# Substitutions in a minibinder against an archaeal DUF1937 family protein

The site on this archaeal DUF1937 family protein posed a mixed chemical problem. Its mostly helical surface placed aromatic and aliphatic side chains beside charged ones, so a binder had to cover greasy patches without stranding charges away from water. Every structure and every effect on binding here came from a prediction model, and none was measured.

Target sequence: MTTYADKLITEDILDRMEKKWPTIAGQSKSKKSKSKIEYLAIPYMHENKFIMEFRAMVSDVISADLMKQGRLIYAPISACHHIAVKYGLPRDWEFWAAMDEEFIKACGKVLVITLKGWKESTGVTAEIKLAKKYGIPIEYIDPEPYIKL

Starting sequence of the 65-residue, three-helix binder: SFRELKTLLFFYTVEMKASKNRDFETLDALEEVLKKMIPTMEPGQNRKRAELALETTQKFIKEFR

Computed backbone of the complex, before any changes:
């Protein structure tokens, strides 16, 4: 059961990632049309599980709000956190970097959520560098409206 | 559900603020609400989030009160 189920879940994850973020550029005016997908970068990795879960929830809530506005969001933390928790995958940038770089290369904008710890985040720092490397515009979003009491 | 997610985010925010301020009256209230809420939740990610919030709150009270 576990081995067979793990195999099926792995295939589903890959299929979802590849299909969930298709380029909308098919109707584009340019042959090098970039995706309208916006990549959501947020600090995630923390030694305290409670903080990692908090950060994942902030990612979920901001993503949902932007999606309700009609924006096309890819949030790697929201997409992969539950998988990493359930199946014991690493949470660090080094493990996820190759996949996340491909999404950043293809996206039309990177959203940096300025949640506490974002400047010290290895992952967010790397995502900003990749956005600059590929000429992807960066927008900074203040999470305070979502977490204010 | 999305409402449930926003409720949990609120509880996590409350837990962090109350812990920082050593506001044990608030932490006791949060513990009580979580204890009542968790048995009513369907199994899944959000129930585990609520359980983690309860555990975190209880450990803080035990260590720092």
């Amino acid at each position: 059961m576990t081995t067979y189920a793990d195999k099926l879940i792995t295939e589903d994850i890959l299929d979802r990632m590849e299909k969930k973020w298709p380029t909308i550029a098919g109707q584009s005016k340019s042959k090098k049309s970039k995706s309208k997908i916006e990549y959501l970068a947020i600090p995630y990795m923390h030694e305290n599980k409670f903080i990692m879960e908090f950060r994942a929830m902030v990612s979920d809530v901001i993503s949902a709000d932007l999606m309700k506005q009609g924006r096309l969001i890819y949030a790697p933390i929201s997409a992969c956190h539950h998988i990493a928790v359930k199946y014991g995958l690493p949470r660090d940038w080094e493990f996820w970097a190759a996949m996340d770089e491909e999404f950043i290369k293809a996206c039309g904008k990177v959203l940096v959520i300025t949640l506490k710890g974002w400047k010290e985040s290895t992952g967010v720092t790397a995502e900003i560098k990749l956005a600059k490397k590929y000429g992807i515009p960066i927008e900074y979003i203040d999470p305070e409206p979502y977490i204010k009491l | 559900s999305f409402r449930e997610l926003k409720t949990l985010l609120f509880f996590y925010t409350v837990e962090m603020k109350a812990s920082k301020n050593r506001d044990f009256e608030t932490l006791d209230a949060l513990e009580e609400v979580l204890k009542k809420m968790i048995p009513t939740m369907e199994p899944g990610q959000n129930r585990k989030r609520a359980e983690l919030a309860l555990e975190t709150t209880q450990k803080f009270i035990k260590e720092f009160r």

Each variant was built on, and compared with, the current lead, initially the starting design.

## L9R

L9R, in helix 1, was predicted to weaken binding greatly. The leucine had rested against target F54 and V61, whereas the variant could not be placed reliably. Burying a charge between these nonpolar residues was probably costly.

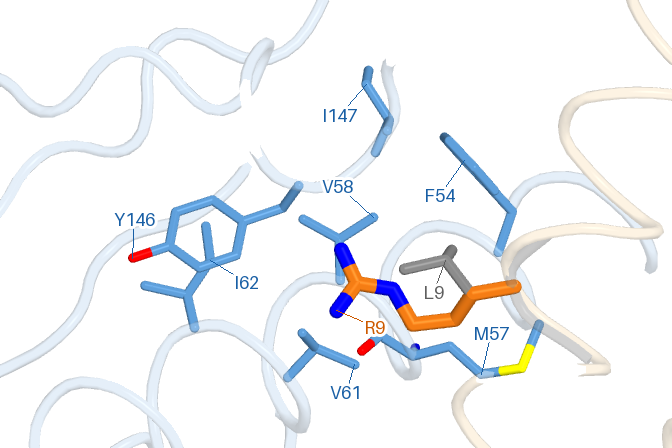
L9R is overlaid on the earlier pose near target F54 and V61, with the old side chain gray, the new one orange and target residues blue. These views use one predicted model apiece and draw its polar contacts as dashes; the text goes by what most predictions agree on, which may be fewer bonds.

## Y12S, R49V and L52Q

With Y12S, R49V and L52Q, computed binding fell sharply. Binder Y12 had covered target F50, E53, F54 and M57. On helix 3, binder R49 had formed salt bridges with target E53 and D60, while binder L52 met target K49, F50 and E53. No dependable pose remained, perhaps because packing and charge pairing were removed together.

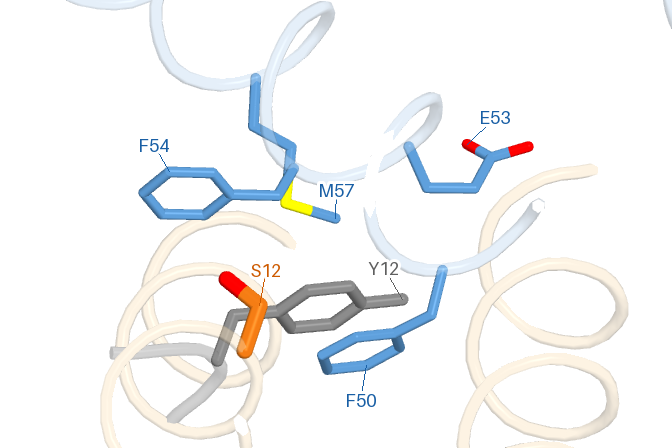
Y12S is shown with target F50, E53, F54 and M57.

## E15Q

E15Q left predicted binding essentially unchanged and was not kept. Both side chains lay against target F50 from helix 1, suggesting that this contact did not need a negative charge.

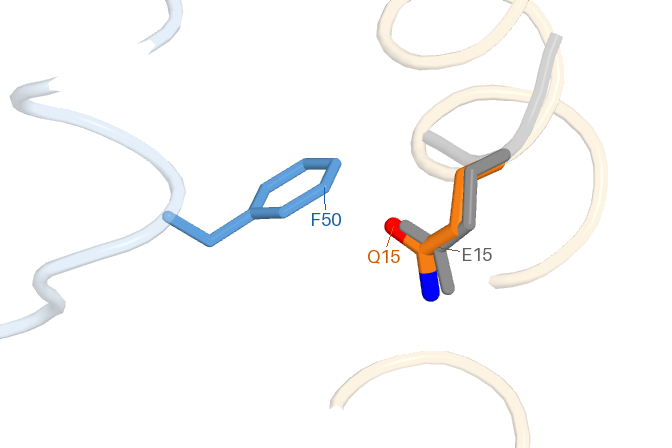
E15Q is shown beside target F50.

## F2M, Y12V and R49Y

Combining F2M, Y12V and R49Y made binding far less likely, by the model. Binder F2 had touched target A64. The other substitutions removed the ring at position 12 and the charge at 49, but without a credible pose, blame could not be divided.

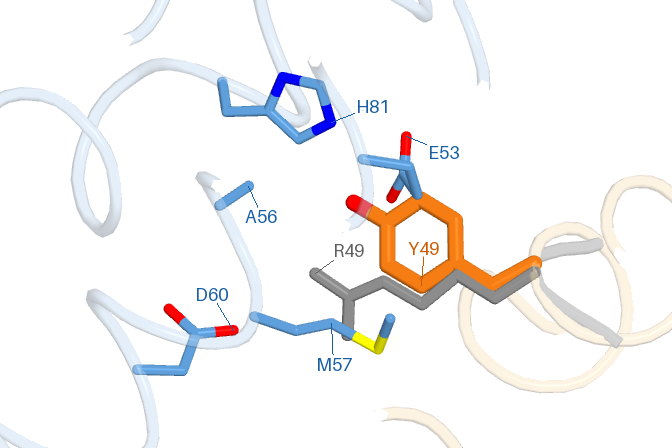
R49Y is overlaid on the earlier pose near target E53, M57 and D60.

## Y12E

Y12E was predicted to be very harmful. The binder's placement became uncertain, plausibly because glutamate gave up aromatic packing against target F50 and F54 and brought a like charge toward target E53.

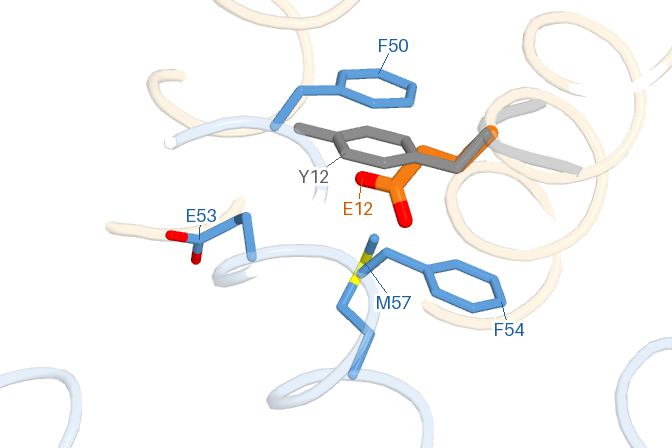
Y12E is overlaid on the earlier pose among target F50, E53, F54 and M57.

## Y12L

Computed binding dropped steeply with Y12L. Although leucine was hydrophobic, no reliable complex emerged, suggesting that this position depended on tyrosine's reach, flat ring or hydroxyl.

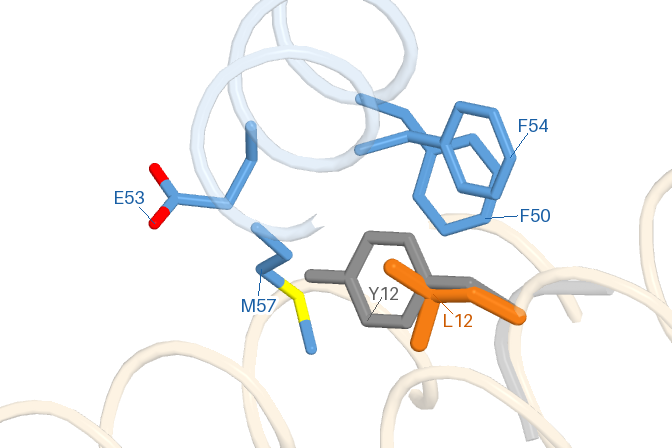
Y12L is shown with target F50, E53, F54 and M57.

## Y12R, R49Y and A53Q

Together, Y12R, R49Y and A53Q were predicted to diminish binding severely. Tyrosine and arginine traded places, and binder A53, which had grazed target F50, grew larger. The pose was unresolved, so keeping the same chemical groups in different places apparently did not suffice here.

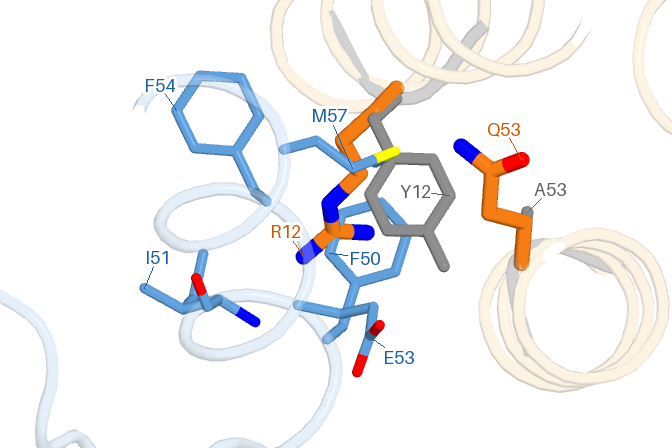
Y12R and A53Q are overlaid on the earlier pose near target F50, E53 and F54.

## F2P, L8N and E15K

The variant with F2P, L8N and E15K was much less likely to bind, by the model. The original residues had met target A64, M57 (lightly) and F50, respectively. Proline and asparagine may have destabilized helix 1, though no trustworthy pose was available to check.

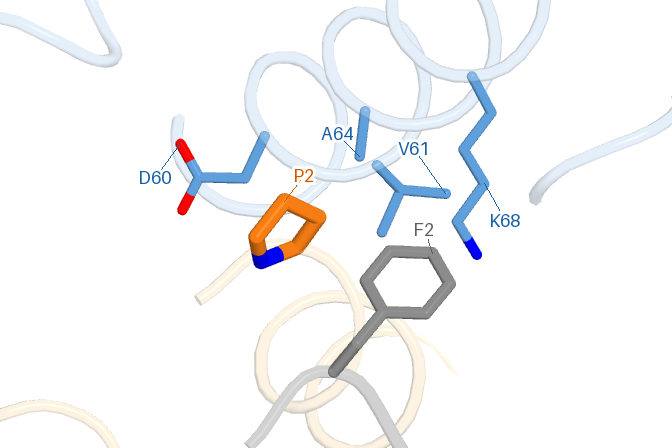
F2P is overlaid on the earlier pose near target V61, A64 and K68.

## V33K

V33K was predicted to strengthen binding greatly, and this variant became the current lead. Neither side chain at this helix 2 position made lasting contact with the target, so contacts did not explain the gain. An indirect effect on the binder's fold was possible.

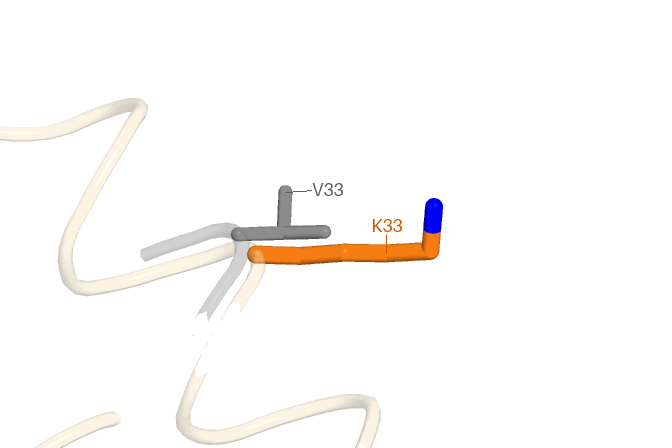
V33K is shown with no target residue close enough to draw.

## R49Q

R49Q sent computed binding far down. Glutamine still lay against target M57 and hydrogen-bonded to target E53, but the salt bridges to target E53 and D60 were gone. A neutral hydrogen bond seemed a poor replacement for charge pairing.

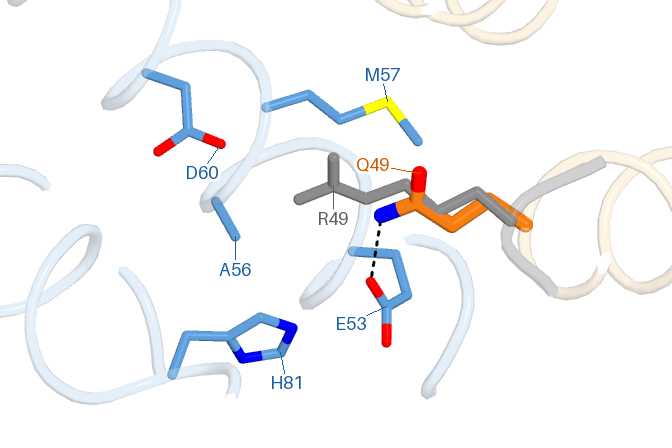
R49Q is shown with target E53, M57 and D60.

## F11Y, T13L and K48Y

F11Y, T13L and K48Y were together predicted to boost binding, and all entered the current lead. Where binder T13 had only brushed target F54 and I147, leucine packed against both and against target L149. Binder Y48 gained contacts with target E53 and V85, while position 11 stayed off the interface.

The added packing may have outweighed the loss of contacts between binder L9 and target I147 and between binder M16 and target I51. No single substitution could be credited.

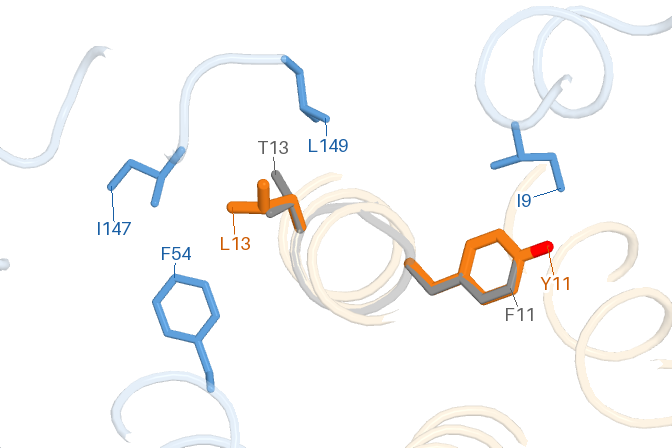
T13L and F11Y are shown near target F54, I147 and L149, with the old binder overlaid on the new pose.

## L5N, E25K and Q45D

L5N, E25K and Q45D were predicted to be harmless overall, but brought no gain and were dropped. Binder position 5 lost its packing against target M57, D60 and V61, while binder D45 formed a salt bridge with target K86 and position 25 remained out of contact. The pose shifted, taking binder F2 off target A64 and bringing binder V14 onto target L149. Gains and losses may have cancelled.

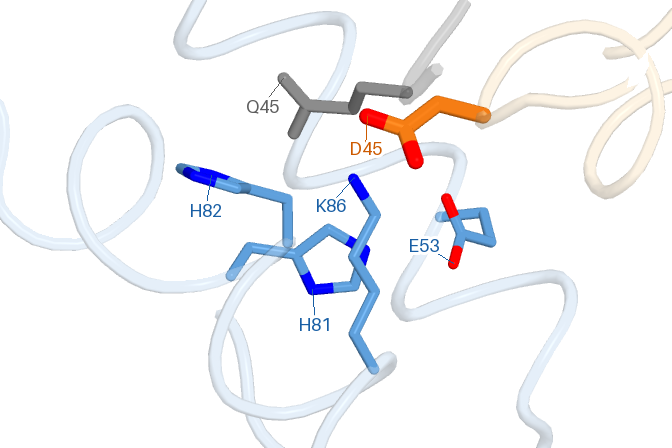
Q45D is shown with target E53, H81, H82 and K86.

## L8Q, R49A and A53E

Predicted binding was far weaker with L8Q, R49A and A53E, and the binder had no clear placement. Binder L8 and A53 had only skimmed target M57 and F50, respectively. Losing the arginine's salt bridges was a likely contributor, given R49Q.

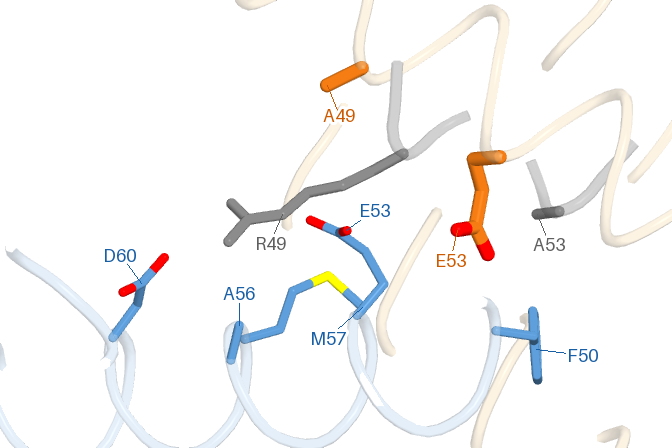
R49A and A53E are overlaid on the earlier pose near target F50, E53 and D60.

## L5I, L13W and D23S

The model judged binding much less likely with L5I, L13W and D23S. Both leucines had packed against the target, unlike binder D23 in its loop. Tryptophan may have crowded target F54, I147 and L149, but the pose was too uncertain to tell.

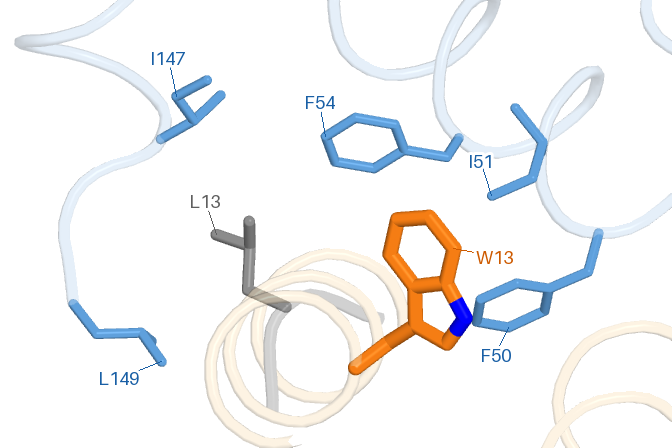
L13W is overlaid on the earlier pose among target F54, I147 and L149.

## L9V, F10L and Y11E

L9V, F10L and Y11E caused a large fall in computed binding and left no convincing complex. Binder L9 had contacted target F54, and binder F10 had contacted target L149. Smaller side chains may have loosened this packing, or the new charge may have disturbed helix 1.

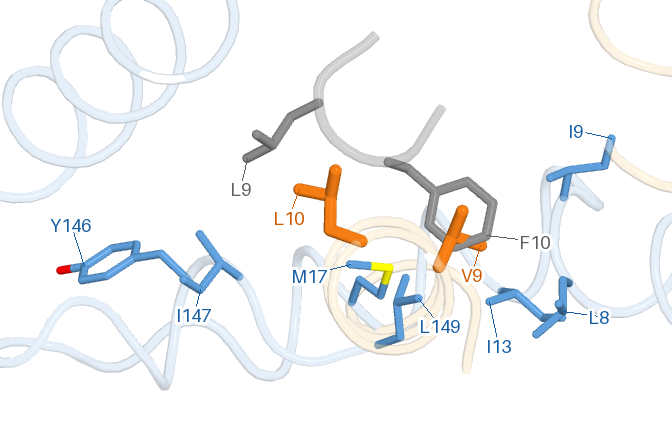
L9V and F10L are overlaid on the earlier pose near target Y146, I147 and L149.

## F10S

F10S was predicted to diminish binding greatly, with no settled pose. Small, polar serine probably could not replace the ring's packing against target L149.

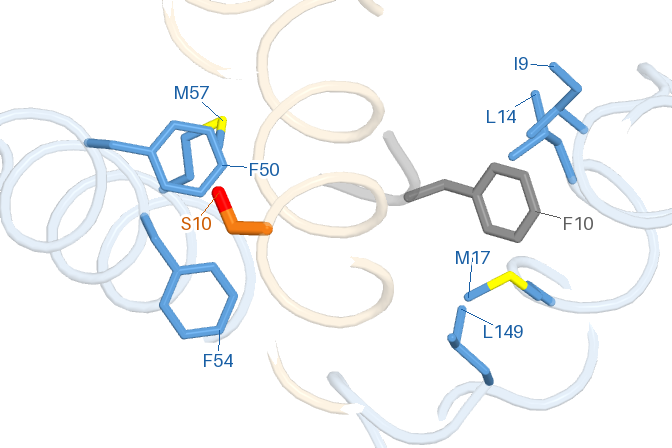
F10S is overlaid on the earlier pose with target I9, M17 and L149.

## F10R

Computed binding also plunged with F10R. The model could not dock the variant confidently, suggesting that in this background arginine did not make up for the ring lost beside target L149.

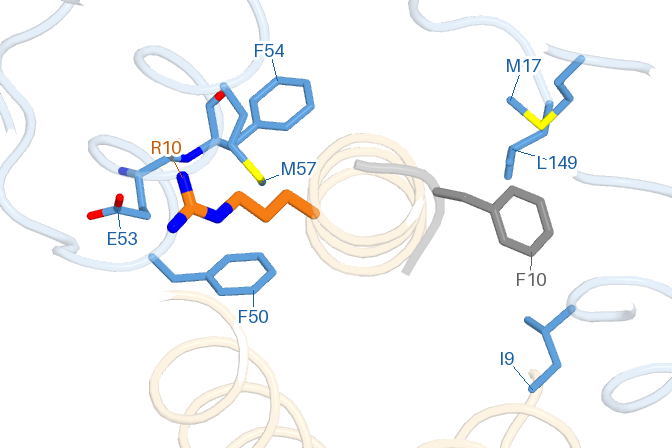
F10R is overlaid on the earlier pose with target I9, M17 and L149.

## F10R, E15F and A53G

F10R, E15F and A53G together were predicted to strengthen binding, and all were kept. Binder R10 lay against target L149, presumably through its aliphatic stem. Binder F15 retained the contact with target F50, which binder G53 touched only lightly, as alanine had.

Since F10R alone was predicted to be very harmful, one or both companions apparently changed its effect or compensated for it. Aromatic packing between binder F15 and target F50 was a plausible reason, but the contact partners were unchanged and did not settle the question.

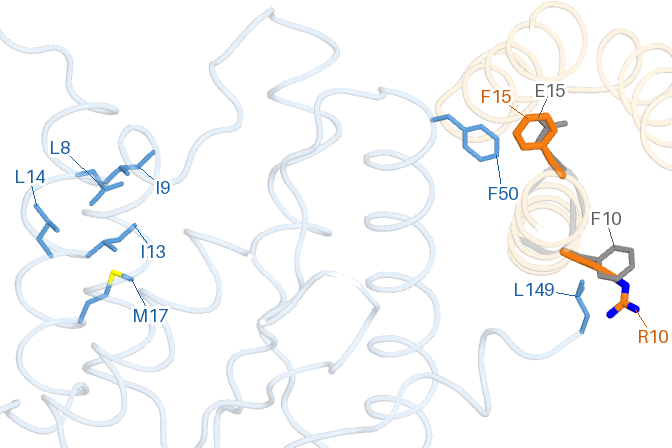
F10R and E15F are shown with target F50 and L149.

## The design with F10R, F11Y, T13L, E15F, V33K, K48Y and A53G

This last lead was the best overall. It had a confidently predicted interface and, by the model, was far more likely to bind than the starting design.

Final sequence: SFRELKTLLRYYLVFMKASKNRDFETLDALEEKLKKMIPTMEPGQNRYRAELGLETTQKFIKEFR

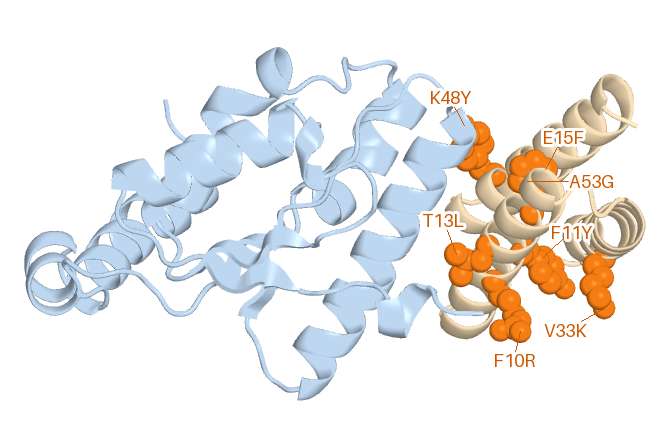
The final complex is shown with the target pale blue, the binder pale orange and side chains that differ from the start as orange spheres.

The predictions favored a largely hydrophobic face on helix 1, centered on binder Y12 over target F50, E53, F54 and M57. Around it, the best design placed leucines at 9 and 13 against target F54, and phenylalanine at 15 and methionine at 16 against target F50. On helix 3, the model preferred arginine at 49, paired with target E53 and D60. Tyrosine at 48 extended the interface as part of a favorable combination, and lysine at 33 helped without steady target contact.

The predictions disfavored arginine at binder position 9, replacing the tyrosine at 12 even with leucine, and neutralizing position 49. At position 10 they favored phenylalanine over serine or arginine as single substitutions, accepting arginine only alongside E15F and A53G.